# Editing a minibinder against a DUF3630 domain-containing protein

The starting design is a helical minibinder of 78 residues that lays its third and fourth helices against a helix of its target, a DUF3630 domain-containing protein from Gammaproteobacteria. All structures and outcomes here come from computational prediction, not from an assay.

Target sequence: MSPITIQSITLVNNQITVLFDQHWFQENITTLRHLLLNNISSLCIKEMVIGADLENVRFQWLDTEFIVNFDYYSQSCWFETQGHDNLAETLALFNLLTQNNNNHV

Starting design: MSDEEKIREAARRLVDKGYLSEESLEEIAEVASEEGLQEALIALILVTVGLAKESGDREKYLEVIDAVQEEIKKVKNQ

In silico complex, binder last:
């Protein structure tokens, strides 16, 4: 079985959406979270919420709180911010996420 | 083209549009030289969009975000 990798990351209306290259399951979410976040310095996990179909992780980066969501049913992964008017920080996060899209082969 | 040169070209276009100062351009280029392209792109975004946010003009703020995003694409395509 090939490791799951990121197929695409897009930014629309202050929401970052991630598509993975294969179908994933709830037990993969820890791995997917690490794939997305482990290379981001100064990131601080604040809360992880685990539900039946949706998991989310609230974290702080650049003094801004973000939530990354994983929805197994829709195979969706997206980032959002809790704050108003955090477009700069969202764009900065998007740039970081797309820069090292697993180019370490 | 070096990472510093890529950043200078992108920042210059933003300066020409009035979205970034010459002083900020030089500081961001120094980040590219000392820290690398990724840190310089983060600095470019935060400084340029932050200045627009402080202006209080919502329409300009959104225009600047679009302009910065286009410059990031250009840098990544070089």
């Amino acid at each position: 079985m090939s490791p799951i990798t990121i197929q695409s990351i897009t930014l629309v209306n202050n929401q970052i959406t991630v598509l993975f290259d294969q179908h994933w399951f709830q037990e993969n979410i820890t791995t997917l979270r690490h794939l997305l976040l482990n290379n981001i310095s100064s990131l601080c996990i604040k809360e992880m919420v685990i539900g039946a179909d949706l998991e989310n992780v609230r974290f702080q980066w650049l003094d801004t709180e973000f939530i990354v969501n994983f929805d197994y049913y829709s195979q969706s992964c997206w980032f959002e911010t809790q704050g108003h008017d955090n477009l700069a920080e969202t764009l900065a996060l998007f740039n970081l996420l797309t820069q090292n899209n697993n180019n370490h082969v | 083209m070096s990472d510093e040169e890529k950043i200078r070209e992108a920042a210059r276009r933003l300066v020409d549009k009035g979205y970034l100062s010459e002083e900020s351009l030089e500081e961001i280029a120094e980040v590219a030289s000392e820290e690398g392209l990724q840190e310089a792109l983060i600095a470019l975004i935060l400084v340029t969009v932050g200045l627009a946010k402080e202006s209080g003009d919502r329409e300009k703020y959104l225009e600047v975000i679009d302009a910065v995003q286009e410059e990031i694409k250009k840098v990544k395509n070089q």

On binder helix 3, Ile45 sits among target Ala88, Leu91, Ala92 and Asn95. Around it, Gln38 meets target Leu96 and Gln99, Leu41 meets Asn95, Leu46 meets Leu62 and Ala88, and Val49 meets Ala88. Binder Lys53 hydrogen-bonds to the backbone of Asp85 in a target loop.

From helix 4, Arg58 forms a salt bridge with the same aspartate, while Tyr61 hydrogen-bonds to it and leans on target Leu87. Binder Ile65 also touches Leu87, Gln69 and Ile72 rest on target Leu91, and Lys76 hydrogen-bonds to target Asn95 and Thr98.

Every edit is to the binder, and each variant is compared with its parent, the best design so far.

## 1. Leucine 41 to glutamate, isoleucine 45 to valine

This variant ranks worse than the parent. Leu41 and Ile45 both lie against target Asn95 before the edits, and afterward the binder cannot be placed with confidence. A new charge beside a largely nonpolar patch may be costly, as may the shorter side chain at 45, but the effects cannot be separated.

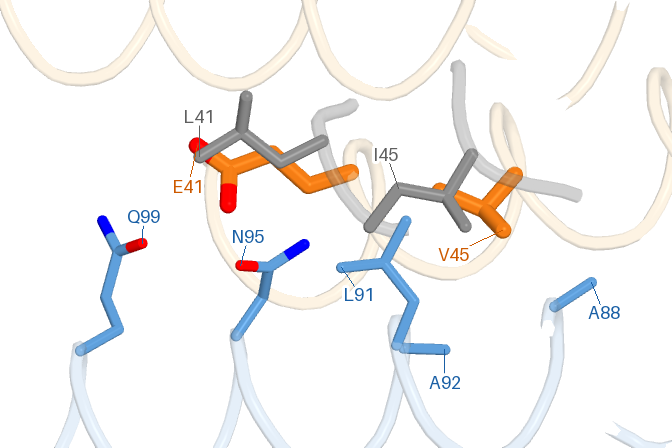
Leucine 41 to glutamate and isoleucine 45 to valine, with old side chains in gray, new ones in orange, and target Ala88, Leu91, Ala92, Asn95 and Gln99 in blue. Only one of the repeated predictions is pictured each time, with dashes for its possible hydrogen bonds; a bond that most other predictions lack is treated as absent in the text.

## 2. Isoleucine 42 to histidine, arginine 58 to valine

The calculation disfavors this pair. In the parent, Ile42 only grazes target Asn95, while Arg58 pairs with target Asp85. Valine cannot make that salt bridge, and histidine puts a polar ring near the interface. Either could explain why no reliable complex emerges.

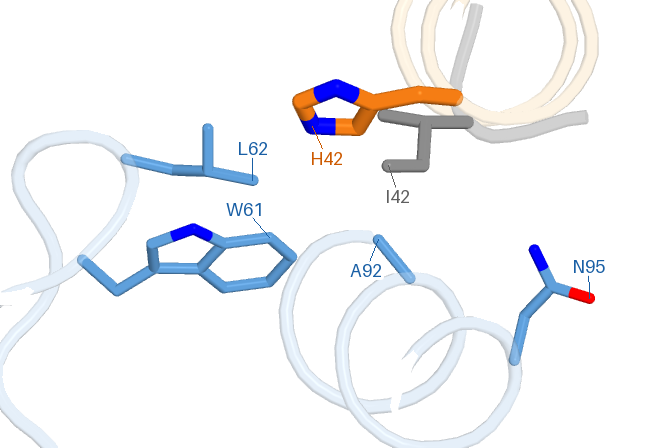
Isoleucine 42 to histidine, with target Trp61, Leu62, Ala92 and Asn95.

## 3. Glutamate 63 to lysine, lysine 76 to arginine

The ranking is essentially unchanged, so the parent stays. Position 63 has no lasting target contact with either charge. Arg76 keeps the hydrogen bond to target Thr98, loses the one to Asn95, and lies against Thr98 and Gln99, apparently an even trade.

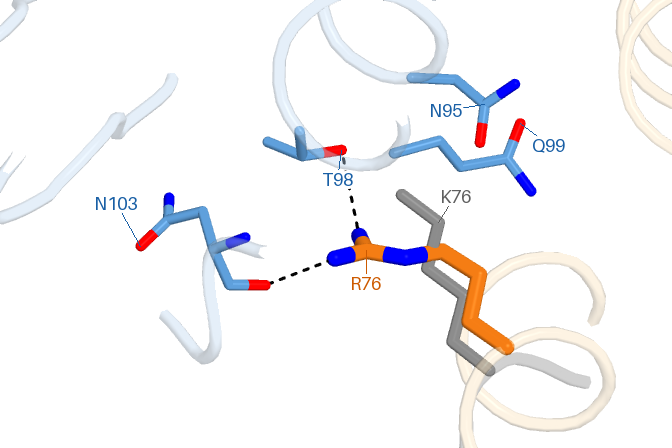
Lysine 76 to arginine, with target Asn95, Thr98, Gln99 and Asn103.

## 4. Glutamate 27 to tryptophan, lysine 76 to leucine

This variant is expected to be a weaker binder, and its placement is uncertain. Leucine cannot reproduce the hydrogen bonds from Lys76 to target Asn95 and Thr98. Glu27, on helix 2, is outside the interface, but a bulky tryptophan there could affect the binder itself, so the cause remains open.

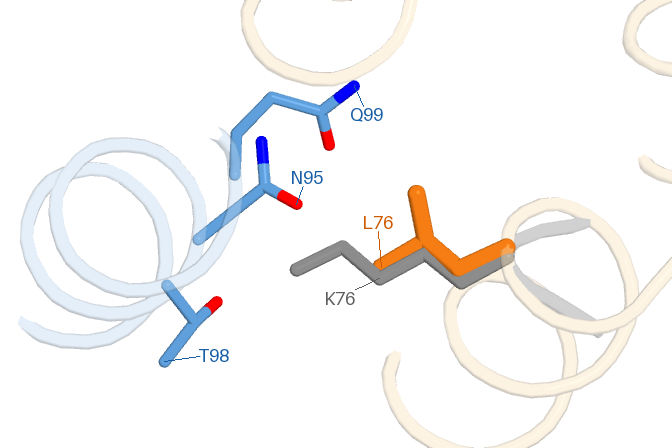
Lysine 76 to leucine, overlaid on the parent's pose beside target Asn95, Thr98 and Gln99.

## 5. Serine 24 to alanine

The variant ranks about level with the parent and is not kept. Neither serine nor alanine at this helix 2 position engages the target, which fits the neutral result.

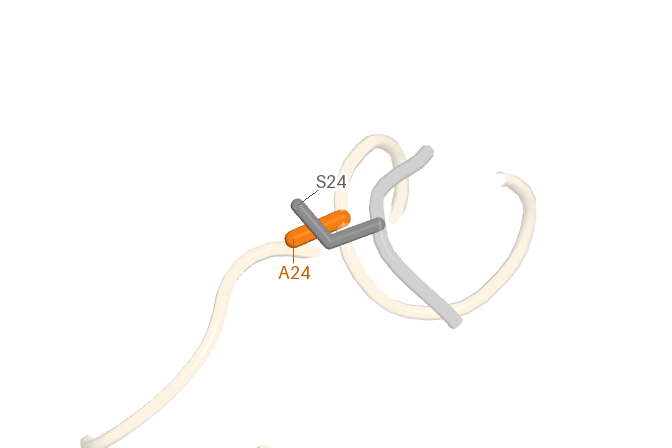
Serine 24 to alanine, with no target residue near enough to draw.

## 6. Isoleucine 45 to threonine, tyrosine 61 to serine

Together these edits rank worse. Threonine brings a hydroxyl to the spot where Ile45 meets target Ala88, Leu91 and Ala92, and serine is probably too short to reach target Asp85 and Leu87 as Tyr61 does. The variant has no dependable docking, and either edit may be responsible.

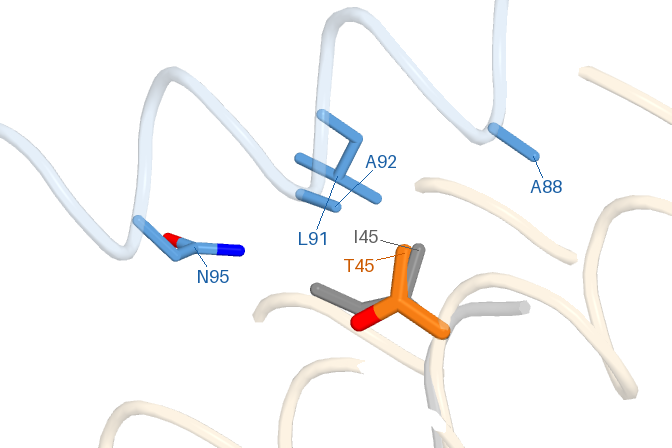
Isoleucine 45 to threonine, with target Ala88, Leu91, Ala92 and Asn95.

## 7. Isoleucine 45 to phenylalanine

This single edit is disfavored by the calculation. Isoleucine fits against target Ala88 and Ala92, whose small side chains let the helices approach closely, whereas phenylalanine leaves the complex poorly defined. Both residues are hydrophobic, so the likely difficulty is the size and shape of the ring.

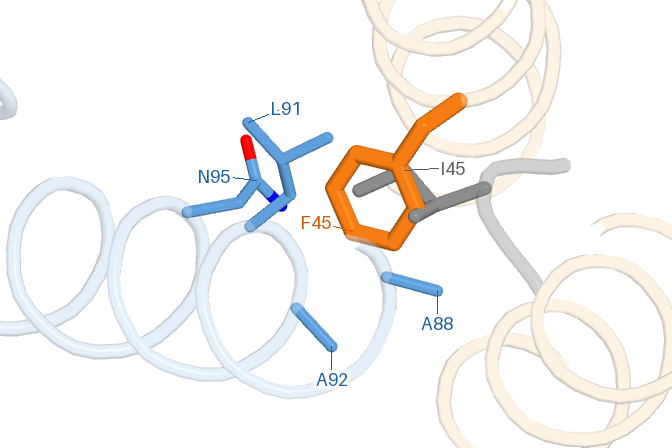
Isoleucine 45 to phenylalanine, with target Ala88, Leu91, Ala92 and Asn95.

## 8. Glutamine 38 to asparagine, isoleucine 45 to phenylalanine

Weaker binding is predicted for this variant. Asparagine retains the amide of Gln38 but has less reach toward target Leu96 and Gln99. Because Phe45 alone already unsettles the modelled complex, the same behavior here says little about position 38.

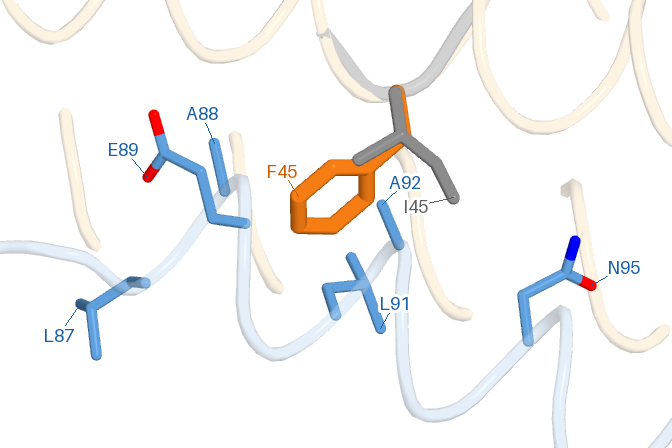
Isoleucine 45 to phenylalanine, overlaid on the parent's pose near target Ala88, Leu91, Ala92 and Asn95.

## 9. Tyrosine 61 to valine, lysine 76 to serine

The calculation favors this variant, which becomes the parent. Val61 gives up the hydrogen bond to target Asp85 and only brushes Leu87. Ser76 loses the bonds to target Asn95 and Thr98 and scarcely reaches Gln99. Elsewhere, binder Ile72 gains contact with Asn95 as Ile45 loses it, and Gln38 parts from Gln99.

These contacts do not explain the gain, though smaller side chains may let helix 4 settle differently. The original hydrogen bonds at 61 and 76 are evidently dispensable in this combination.

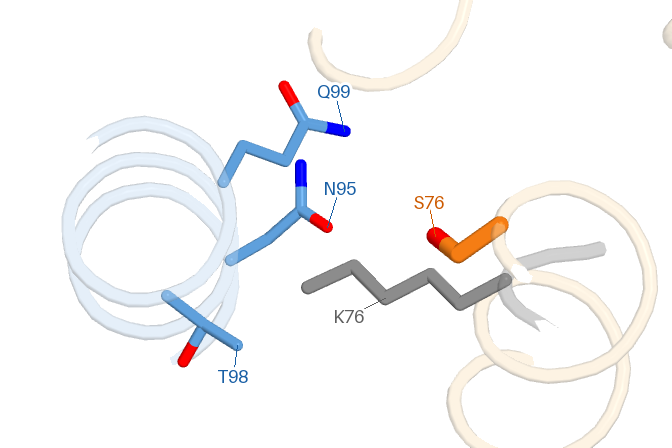
Lysine 76 to serine, with target Asn95, Thr98 and Gln99.

## 10. Isoleucine 45 to tyrosine

This variant ranks far worse than its new parent. The fit of Ile45 against target Ala88, Leu91 and Ala92 gives way to an uncertain arrangement. As with phenylalanine, the ring probably lacks room, and tyrosine adds a hydroxyl that is costly to bury.

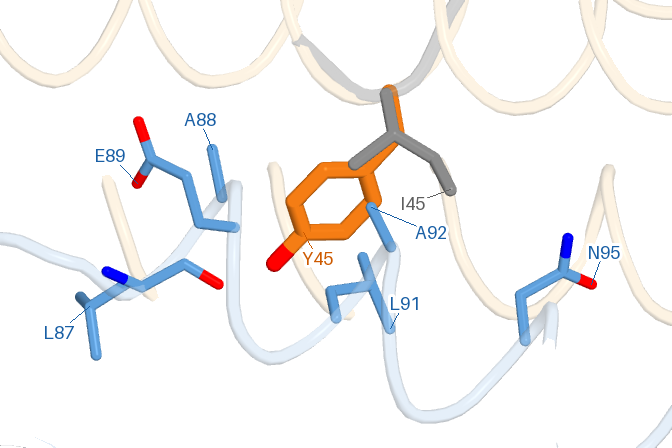
Isoleucine 45 to tyrosine, overlaid on the parent's pose near target Ala88, Leu91, Ala92 and Asn95.

## 11. Glutamine 38 to aspartate

A much weaker binder is expected from this edit. Gln38 rests on target Leu96, and with aspartate no convincing complex is found. A short, charged side chain is plausibly a poor cover for leucine, since its carboxylate prefers to stay in water.

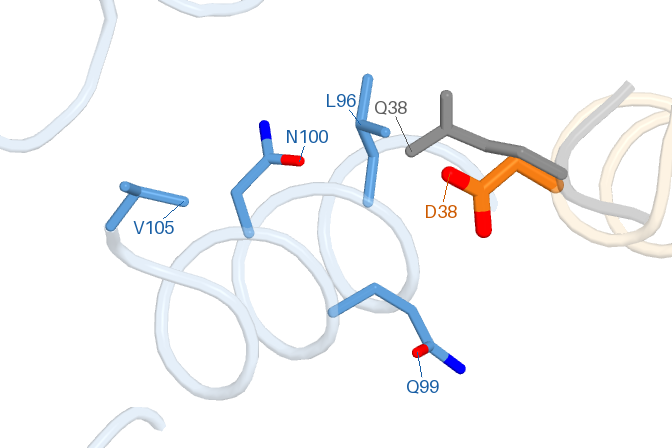
Glutamine 38 to aspartate, with target Leu96, Gln99, Asn100 and Val105.

## 12. Isoleucine 45 to phenylalanine, isoleucine 65 to phenylalanine

The pair is strongly disfavored. The parent's isoleucines cover target Ala88, Leu91 and Ala92 from position 45 and Leu87 from position 65. Rings at both sites may hold the helices apart, consistent with the lack of a trustworthy placement, although the share due to Phe65 is unknown.

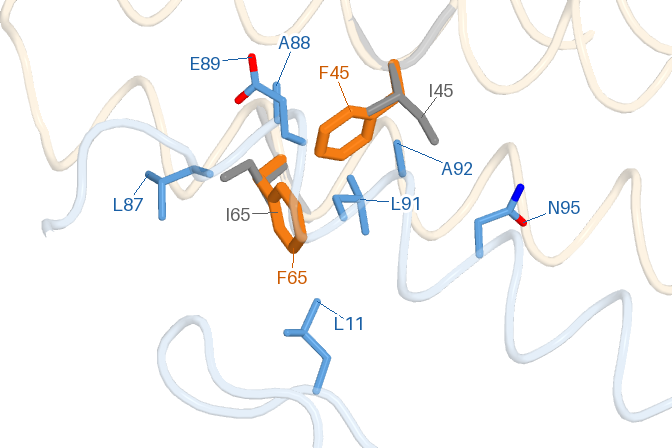
Isoleucines 45 and 65 to phenylalanine, overlaid on the parent's pose near target Leu87, Ala88, Leu91 and Ala92.

## 13. Isoleucine 45 to asparagine

With asparagine, the design ranks far worse. The contacts of Ile45 with target Ala88, Leu91 and Ala92 have no reliably modelled replacement. Asparagine is no larger than isoleucine, so polarity is the likelier cause: these target side chains offer an amide no hydrogen-bond partner.

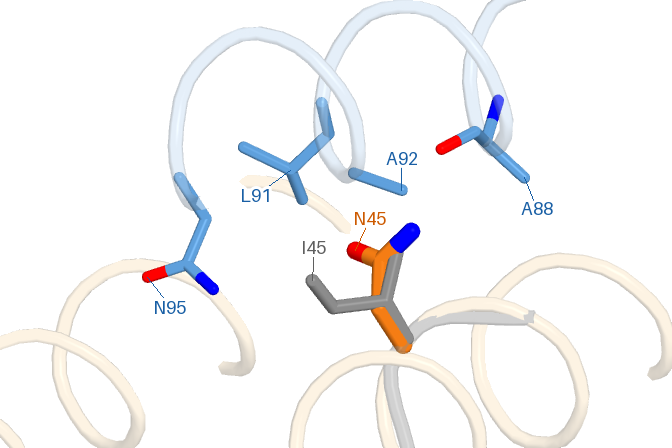
Isoleucine 45 to asparagine, overlaid on the parent's pose beside target Ala88, Leu91, Ala92 and Asn95.

## 14. Isoleucine 72 to phenylalanine

The calculation disfavors this edit. Phe72 lies against target Asn95 just as Ile72 does. The binder even adds contacts, from Ile45 to Asn95 and from Ile65 to target Leu91, along with a salt bridge from Lys53 to target Asp85. The contacts therefore do not account for the decline, a reminder that touching more need not mean fitting better.

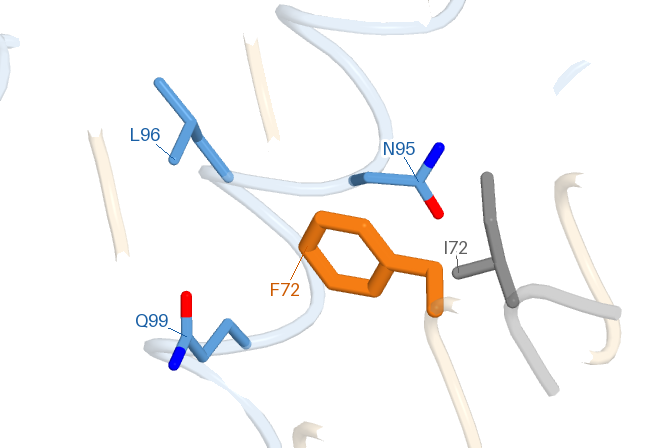
Isoleucine 72 to phenylalanine, with target Asn95, Leu96 and Gln99.

## 15. Isoleucine 65 to valine, isoleucine 72 to valine

This variant is expected to be a stronger binder, and both edits are carried forward. Position 65 leaves target Leu87 and now just skims Leu91. Val72 stays on target Asn95, to which binder Ser76 gains a hydrogen bond. Trimming a carbon from each side chain may let helix 4 sit closer, but neither edit can be credited alone.

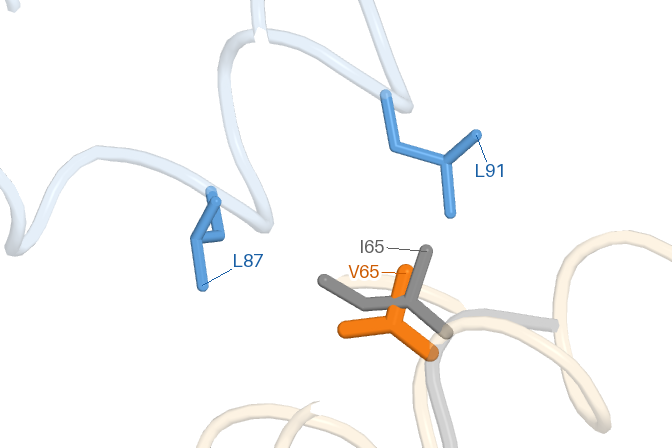
Isoleucine 65 to valine, with target Leu87 and Leu91.

## 16. Isoleucine 45 to valine

The variant ranks better and becomes the parent. Val45 keeps target Leu91 while releasing Ala88 and Ala92. Binder Val49 now reaches target Leu87, Val65 settles on Leu91, and Gln69 takes over from Ser76 in hydrogen-bonding to target Asn95.

A smaller side chain that remains nonpolar seems to let its neighbors engage. The same edit appears in the disfavored variant 1, which suggests that Glu41 or the different parent makes the difference there.

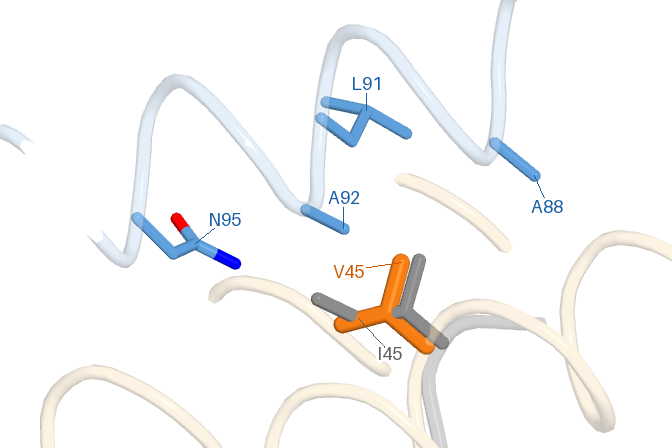
Isoleucine 45 to valine, with target Ala88, Leu91, Ala92 and Asn95.

## 17. Arginine 58 to glutamate, leucine 62 to glutamine

These edits are favored by the calculation and are kept. In this parent, Arg58 no longer holds its salt bridge to target Asp85, and neither edited position has a persistent target contact before or after. Binder Lys53 gains packing against Asp85. The benefit is presumably indirect, perhaps through the positioning of Lys53 or a more polar binder surface, and cannot be assigned to either edit.

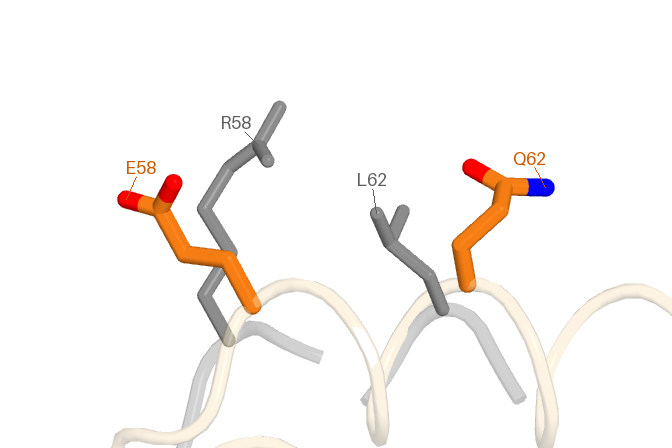
Arginine 58 to glutamate and leucine 62 to glutamine, with no target residue near enough to draw.

## The resulting design and what the target wants

Variant 17 is the best overall and ranks far better than the start, with a confidently predicted interface. It carries Val45, Glu58, Val61, Gln62, Val65, Val72 and Ser76.

Final design: MSDEEKIREAARRLVDKGYLSEESLEEIAEVASEEGLQEALIALVLVTVGLAKESGDEEKVQEVVDAVQEEVKKVSNQ

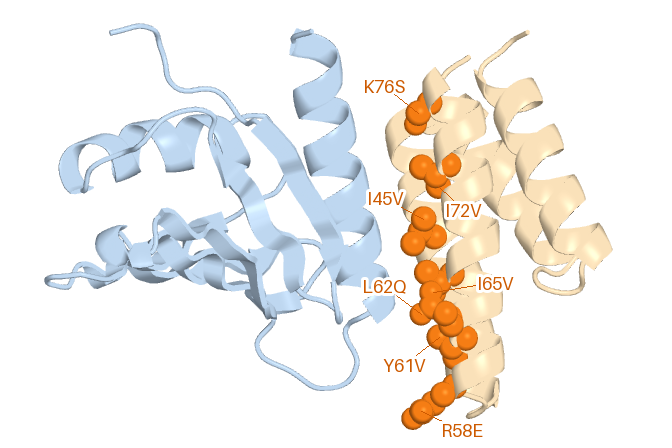
The final complex, with the target in pale blue, the binder in pale orange, and side chains that differ from the start as orange spheres.

The predictions favor a compact, aliphatic face against the target helix. Binder Val45, Val49 and Val65 gather around target Leu91, with Val49 also covering Leu87 and Ala88, while Val72 rests on Asn95. Larger aliphatic residues lie alongside: binder Ile42 on target Trp61 and Leu62, and binder Leu46 on target Leu62, Ala88 and Glu89.

Long polar side chains complete the favored interface. Binder Lys53 forms a salt bridge and a backbone hydrogen bond with target Asp85, Gln69 lies on Leu91 and hydrogen-bonds to Asn95, and Gln38 covers Leu96. Positions 46, 49, 53 and 69 are never edited, so their roles rest on modelled contacts alone.

The predictions disfavor aromatic rings at binder positions 45 and 72, asparagine at 45, and aspartate at 38. Above all, they favor a small, branched, nonpolar residue at 45, with modestly sized side chains along the contacting face of helix 4.